The target is a DUF4440 domain-containing protein from Micrococcales.

Target sequence: MTAITDDLPAQLIHQEHEGWDAVCRGDGGTFYHHAMTPDGVLIVEDGIIERDAAIAALEGQTWDSYTMSEHRIVRLGERAAVLVYRVIAHRASQVLERRMATTYTYVEGRWRVAAHQQTRIR

Starting minibinder sequence: MLTIEEAAEELARTAVKLRRAFLLDEEGVKQLIPRLVHQYARKNGITDEDYRAELTYLREKAVAAS

Backbone model:
């Protein structure tokens, strides 16, 4: 976590937290309806999931808690960056532990998700 | 244009990807599939009443494959 400035890493880490917080509240579908680009995708081991299908899954989805760590920013230019991090999330007896890569693009005054990739750690 | 059978198979594959991605249990998949079917119907200009039997088949096939 970048604790000392309102720079790009802090902005993207904050927005990723807002997304996880929304998912924990049961508001993930609404959040990502606005936060994803129109052509955004979710990338998982089984392939590519289109934006609307990913949002559908988020509309009933909650996690009880999450912890993000090992953040890294890969700058692609002034208006694009990739946030990479590890997450551990809990839902009742289930534990998800994944390496995440979220590709952000800056459009119309806000950072929006163009792609989100999840890689299984174990 | 996909047949209803081809559409059912595609939605089932999508549901399996989402089940694994979000660690959904059986109830979570049963809640997801109607949402995917609804999205399919809207994208194709289909109302539920125009295709009730086919949408029911699509749901049943997708649940069985997930």
């Amino acid at each position: 976590m970048t604790a000392i400035t309102d720079d790009l890493p802090a902005q993207l880490i904050h927005q990723e937290h807002e997304g996880w917080d929304a998912v924990c509240r049961g508001d993930g579908g609404t959040f990502y309806h606005h936060a994803m680009t129109p052509d955004g995708v979710l990338i998982v081991e089984d392939g590519i999931i289109e934006r609307d299908a990913a949002i559908a899954a988020l509309e009933g989805q909650t996690w009880d808690s999450y912890t993000m760590s090992e953040h890294r920013i890969v700058r692609l230019g002034e208006r694009a960056a990739v946030l990479v991090y590890r997450v551990i999330a809990h839902r009742a007896s289930q534990v998800l532990e994944r390496r995440m890569a979220t590709t952000y693009t800056y459009v119309e005054g806000r950072w929006r998700v163009a792609a989100h990739q999840q890689t299984r750690i174990r | 244009m996909l047949t209803i059978e081809e559409a059912a198979e595609e939605l089932a594959r999508t549901a399996v990807k989402l089940r694994r991605a979000f660690l959904l249990d059986e109830e979570g998949v049963k809640q997801l599939i109607p949402r995917l079917v609804h999205q399919y119907a809207r994208k194709n200009g289909i109302t539920d009443e125009d295709y009730r039997a086919e949408l029911t088949y699509l749901r049943e096939k997708a649940v069985a494959a997930s």

All structures and outcomes here are computed predictions, not experimental measurements.

Is the binder's K17Q/R20H/L32M mutant predicted to bind more poorly than the starting design?

Result: Yes, it is a poorer predicted binder, so the start remains the running best. The substitutions replace Lys17, which hydrogen-bonds to the backbone of target Ile48; Arg20, which forms a salt bridge with target Asp46; and Leu32, which rests on target Ala56 and Ala57. The mutant cannot be placed reliably, so its contacts are unknown.

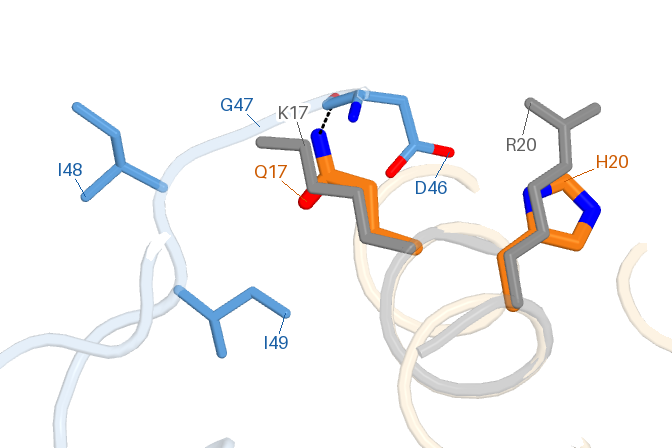
K17Q and R20H, with old side chains in gray, new ones in orange, and target Asp46, Gly47, Ile48 and Ile49 in blue. In every panel, a dashed line is a polar contact in that particular model; the text follows the consensus of the predictions, so the two can differ.

Could I33V/P34A/A53G give the binder a tighter hold on the target?

Result: Yes, a tighter hold is predicted, and all three substitutions carry forward. None of these positions touches the target steadily, before or after. Elsewhere, binder Arg20 gains a salt bridge with target Glu45 but nears the like-charged target Arg120. Removing proline from helix 2 may steady the fold, though no substitution can be credited alone.

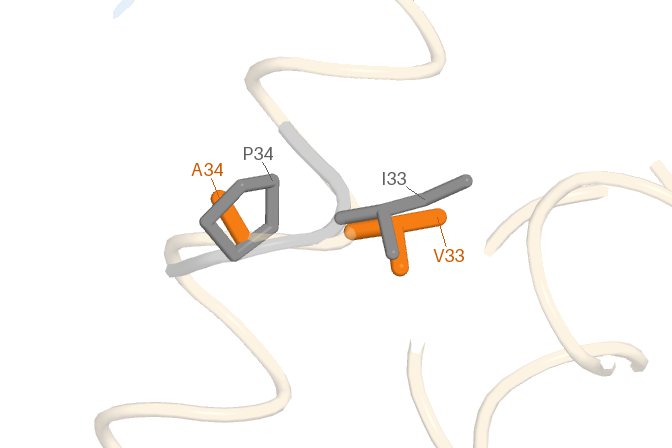
I33V and P34A, with no target residue close enough to draw.

Would dropping T14I/K17I from the panel mean missing a better binder?

Result: Yes, it is predicted to bind better and becomes the running best. Ile17 keeps lysine's contacts with target Asp46, Gly47 and Ile49 but loses the hydrogen bond to Ile48. Ile14 grazes target Ile49 and Ala53, where threonine grazes only Ala53. Binder Arg20 loses both its Glu45 bridge and its proximity to target Arg120. Nonpolar side chains may suit the surface around target Ile49.

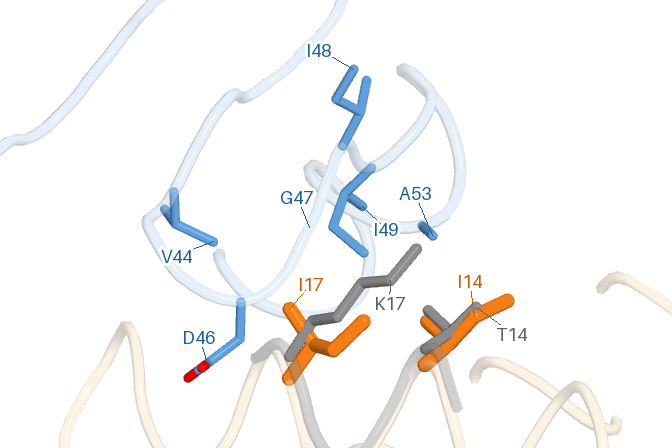
K17I and T14I near target Asp46, Gly47, Ile49 and Ala53.

Is the I17K/L23G/E54D mutant a poorer binder than the running best?

Result: Yes, it is predicted to be far poorer. Lys17 touches the same residues as isoleucine, and position 54 stays off the interface. Gly23 keeps the backbone hydrogen bonds to target Arg91 and Gln94 but lacks leucine's contact with target Leu96, while binder Ala21 loses its backbone bond to target Arg98. Glycine may loosen this loop.

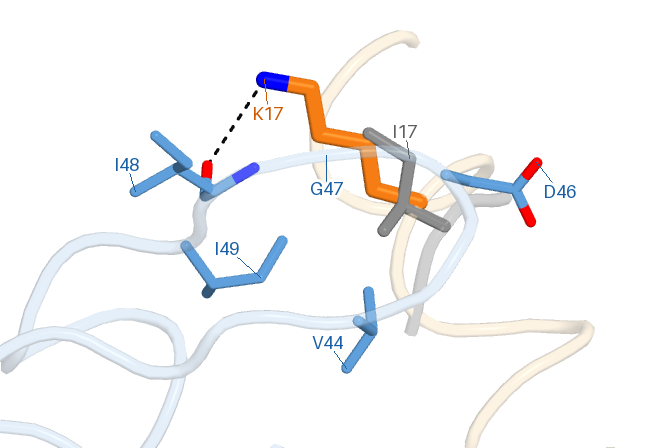
I17K beside target Asp46, Gly47 and Ile49.

Could A21L tighten the binder's hold?

Result: No, the modelled hold is looser. Leucine keeps alanine's contacts with target Val44 and Arg98 and also reaches Leu42 and Gln118, but binder Phe22 loses touch with target Leu42. The larger side chain seems to gain contacts at its neighbor's expense.

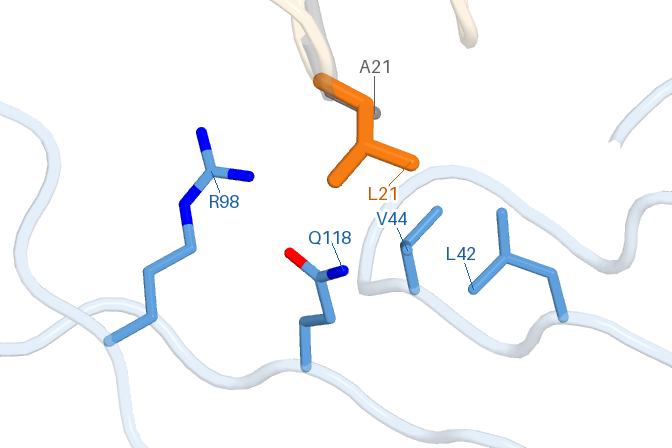
A21L among target Leu42, Val44, Arg98 and Gln118.

Suppose L23K/L32V/Q39L is left out. Is a better binder missed?

Result: No, predicted binding declines. Lys23 keeps leucine's backbone bonds and lies against target Trp63, Gln94 and Leu96. However, the shorter Val32 no longer reaches target Ala56, and Leu39 cannot make glutamine's hydrogen bond to the backbone of target Asp52. These losses may weaken the grip of binder helix 2.

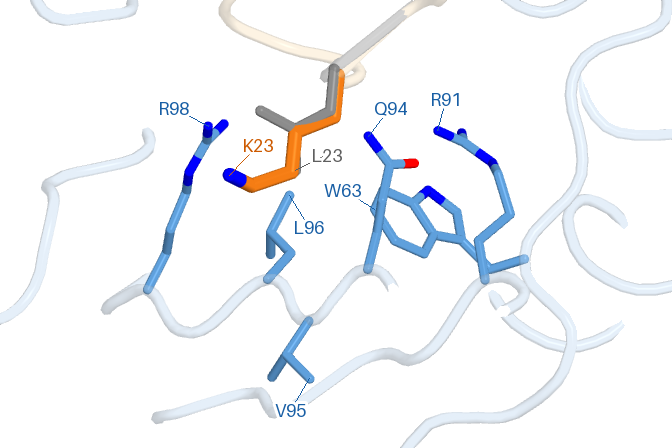
L23K near target Trp63, Arg91, Gln94 and Leu96.

Does A21W/F22Y/Q39Y make a poorer binder than the running best?

Result: Yes, far poorer in the prediction. Trp21 extends to target Glu45, Gln118, Thr119 and Arg120, and Tyr39 hydrogen-bonds to target Glu50 and Asp52. Yet Tyr22 loses all of phenylalanine's packing against target Leu42, Ala57, Leu58 and Gln61, and binder Arg35 loses its salt bridge with target Glu59. The added bulk plausibly unseats residue 22.

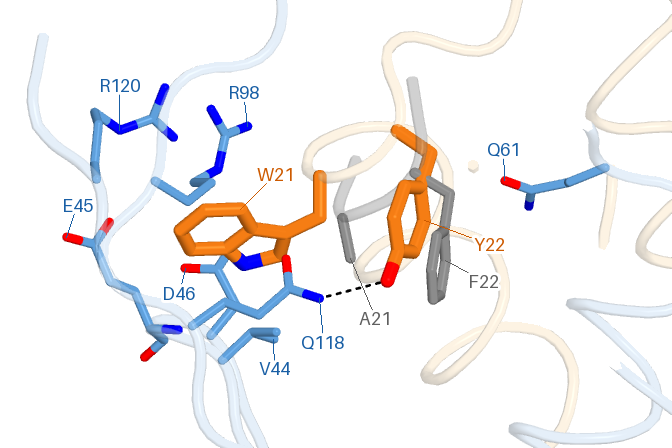
F22Y and A21W with target Val44, Gln61, Arg98 and Gln118.

Could R52P give the binder a firmer grip?

Result: Yes, the computed grip is firmer, and Pro52 joins the running best. Neither arginine nor proline at this binder loop position contacts the target steadily, so contacts do not explain the gain. Proline restricts the backbone and may stiffen the loop.

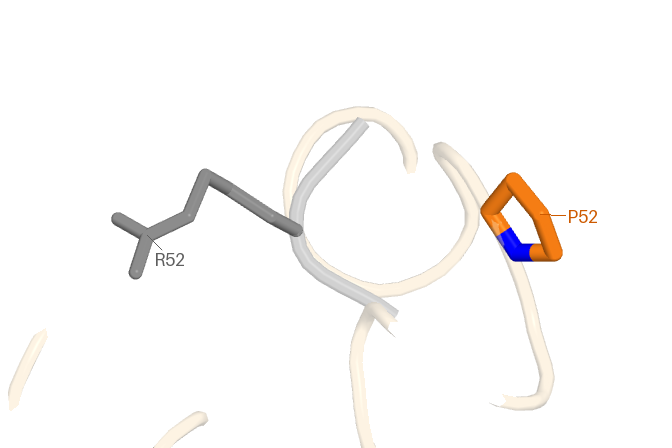
R52P, with the old binder laid onto the new pose and no target residue close enough to draw.

Would skipping T56D mean overlooking a better binder?

Result: No, it is expected to bind about the same, and the binder keeps Thr56. Neither side chain at this helix 3 position makes lasting contact with the target.

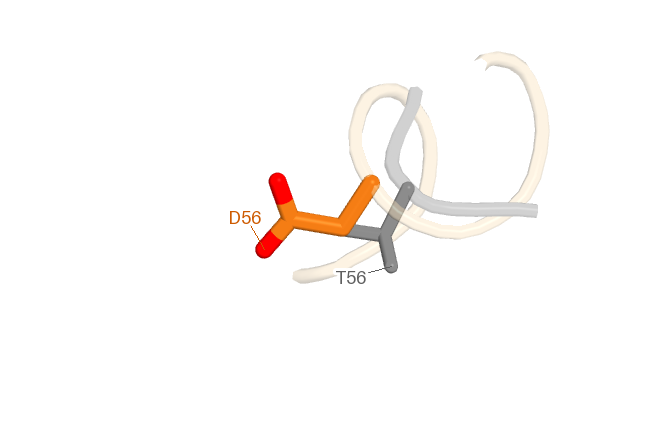
T56D, with no target residue within drawing range.

Is the L18M/L32I/Q39F mutant a weaker binder than the running best?

Result: Yes, it is predicted to be much weaker. Met18 trades target Ala53 for Leu58, Ile32 trades target Ala56 for Gln61, and Phe39 spreads over the target helix but forfeits the hydrogen bond to Asp52. Binder Ala21 also loses target Val44 and Arg98, and Phe22 loses target Leu42, suggesting a shift across the interface.

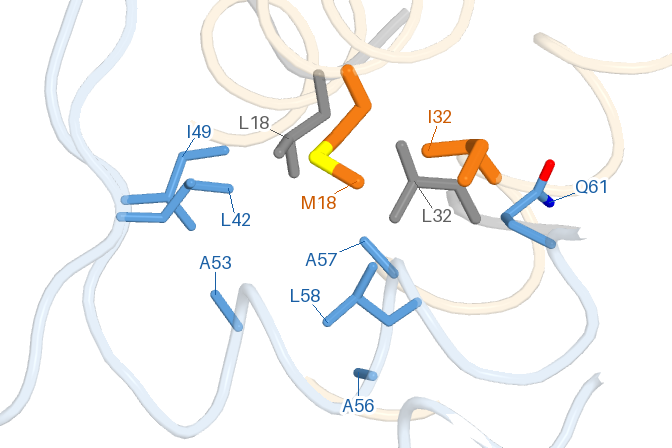
L18M and L32I near target Ile49, Ala53, Ala56, Ala57, Leu58 and Gln61.

Could K43R strengthen the hold on the target?

Result: No, the modelled hold stays similar, and Lys43 stays. The substitution preserves a positive charge in binder helix 2, with no steady target contact either way.

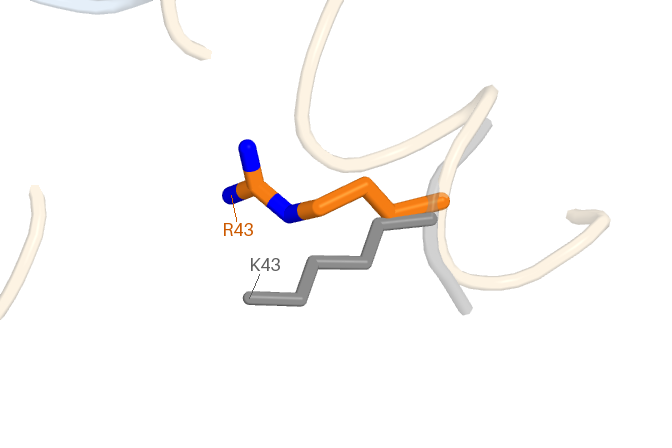
K43R, with no target residue near enough to show.

If I14L is dropped, does a better binder go with it?

Result: No, predicted binding declines. Ile14 brushes target Ile49 and Ala53, whereas leucine brushes only Ile49, and binder Ile17 loses contact with target Gly47. Side-chain shape appears to matter even at the rim of the interface.

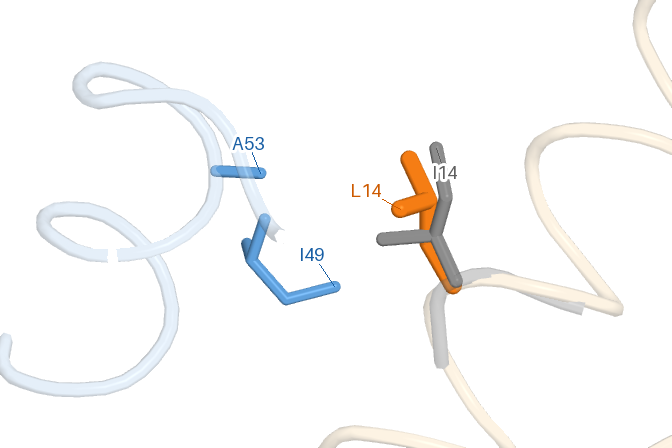
I14L beside target Ile49 and Ala53.

Is the V29T/D50E mutant a poorer binder than the running best?

Result: No, it is predicted to be equivalent, and it is not carried forward. Binder positions 29, in helix 2, and 50, in a loop, lack steady target contacts before and after.

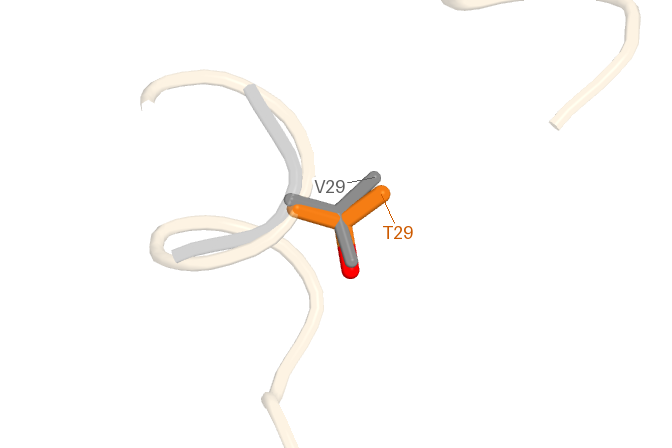
V29T, with no target residue close enough to appear.

Could I4N give the binder a tighter hold?

Result: No, the expected hold is similar, so Ile4 remains. Nonpolar or polar, this residue early in binder helix 1 does not engage the target steadily.

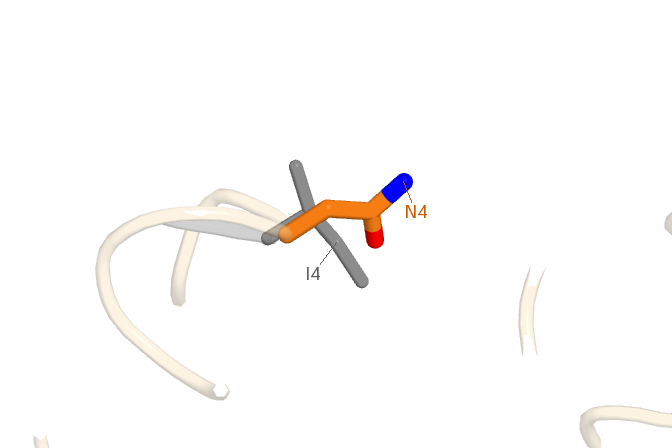
I4N, with no target residue in drawing range.

Would setting aside I17L/R35Y/Q39H mean missing a better binder?

Result: No, predicted binding falls sharply. Leu17 adds contact with target Val44, but Tyr35 gives up arginine's salt bridge and hydrogen bond with target Glu59, and His39 leaves target Asp52 for Ala56 and Glu59. Binder Leu18 loses target Ala53 and Ala57, and Ala21 loses its bond to target Arg98. The original polar pairings may keep the helices aligned.

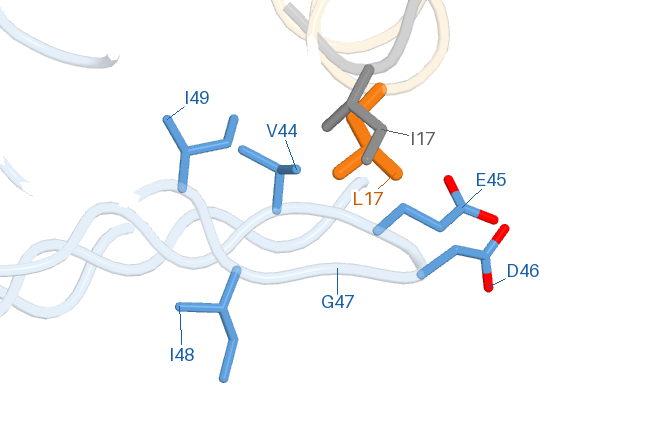
I17L near target Val44, Asp46, Gly47 and Ile49.

Does the A21R mutant bind more poorly than the running best?

Result: Yes, it is predicted to bind far more poorly. Arginine still touches target Val44 and reaches Gln118, but alanine's backbone hydrogen bond to target Arg98 is gone, and two positive charges now sit close together. Repulsion probably adds to the cost of bulk.

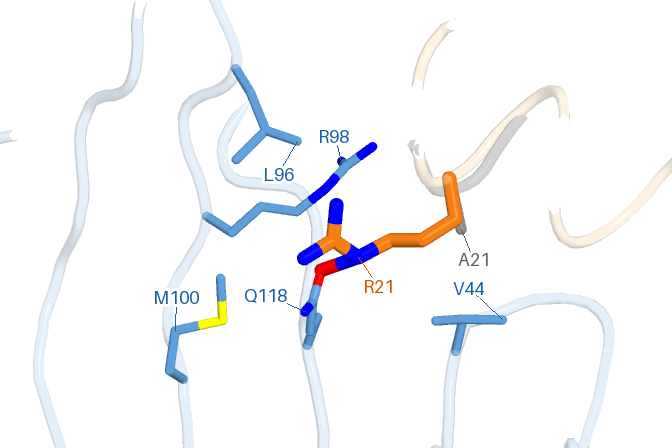
A21R among target Val44, Arg98 and Gln118.

Could I46M/P52R/E54D tighten the binder's grip?

Result: No, the computed grip stays similar, and the running best is unchanged. None of these binder positions contacts the target steadily in either design. Undoing R52P has no clear cost here, so proline's benefit may depend on context or be matched by the other substitutions.

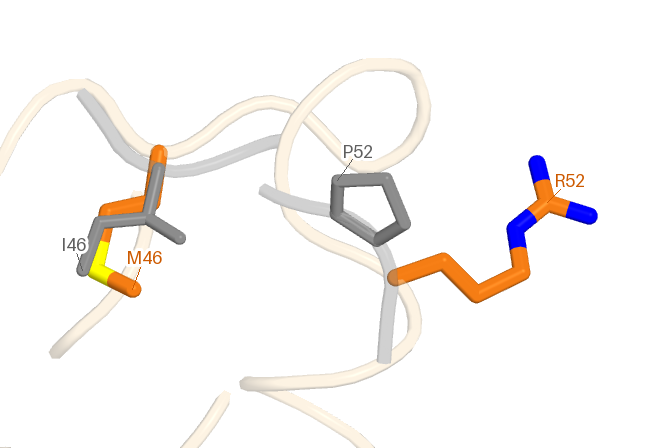
I46M and P52R, with no target residue near enough to draw.

Suppose I17L/A21V/F22S leaves the panel. Is a better binder lost?

Result: No, predicted binding drops steeply. Serine removes the ring that sits against target Leu42, Ala57, Leu58 and Gln61, while the other substitutions reshape residues facing target Val44 and Ile49. Losing the ring is a plausible cause, but the mutant has no reliable bound structure to inspect.

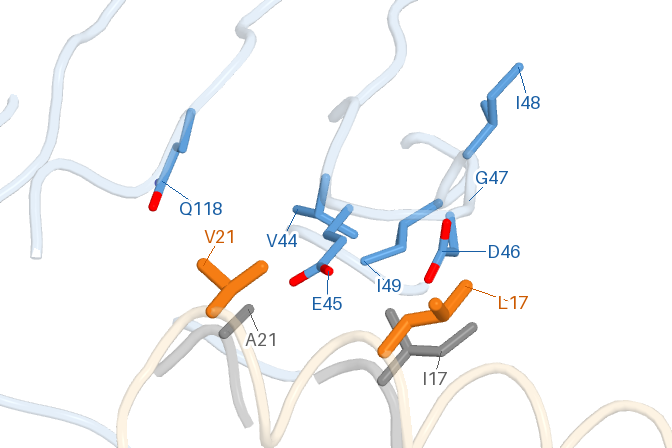
I17L and A21V with target Val44, Asp46, Ile49 and Gln118.

Is the I14Y/F22Y mutant a poorer binder than the running best?

Result: Yes, a far poorer predicted binder. Tyr14 lies more fully against target Ile49 and Ala53 than isoleucine does, and Tyr22 keeps phenylalanine's contacts, so the contacts leave the drop unexplained. A hydroxyl in a largely nonpolar pocket, or extra bulk at position 14, could be responsible.

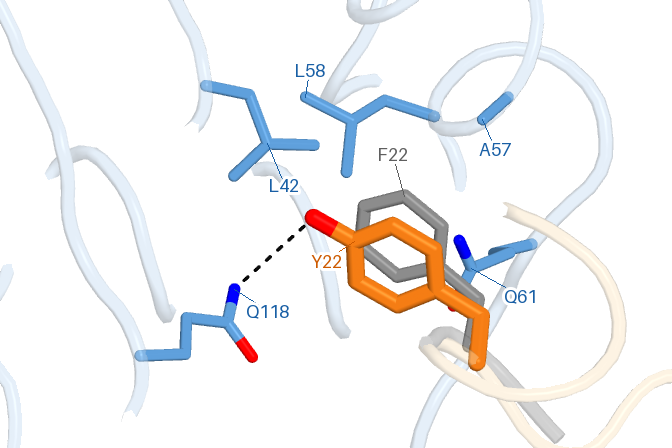
F22Y among target Leu42, Ala57, Leu58 and Gln61.

The overall best carries T14I, K17I, I33V, P34A, R52P and A53G. It is predicted to bind far better than the start, and its interface is modelled with confidence.

Final sequence: MLTIEEAAEELARIAVILRRAFLLDEEGVKQLVARLVHQYARKNGITDEDYPGELTYLREKAVAAS

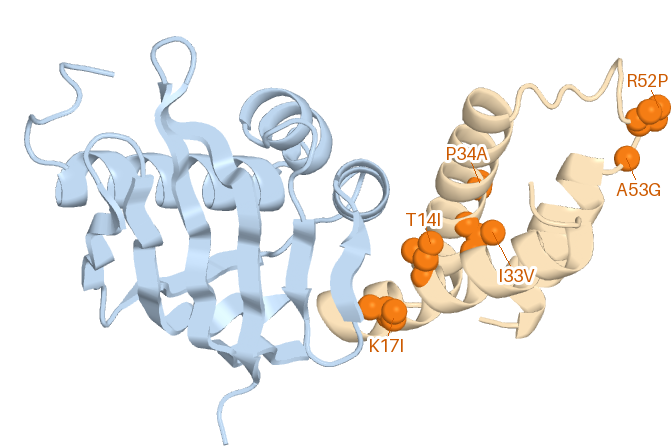
The final complex, with the target in pale blue, the binder in pale orange and side chains that differ from the start as orange spheres.

Against this target, the predictions favor a nonpolar face on binder helix 1: isoleucines at 14 and 17 near target Ile49, Leu18 against target Ile49, Ala53 and Ala57, a small Ala21 on target Val44, and Phe22 against target Leu42, Ala57, Leu58 and Gln61. The backbone of binder residues 21 to 23 bonds to target Arg98, Arg91 and Gln94, while Leu23 rests on target Trp63 and Arg20 pairs with target Asp46.

On helix 2, they favor Leu32 and Leu36 over the target's helical alanines, a positive Arg35 for target Glu59, and Gln39 as a hydrogen-bond donor to the backbone of target Asp52. Away from the interface, they favor Pro52 and the combination of Val33, Ala34 and Gly53.

They disfavor bulk or positive charge at binder position 21 and leucine at 14. Every mutant replacing Phe22, Leu23, Leu32 or Gln39 also fares worse, though always alongside other substitutions. Above all, the predictions argue against adding contacts at the expense of the existing packing and hydrogen bonds.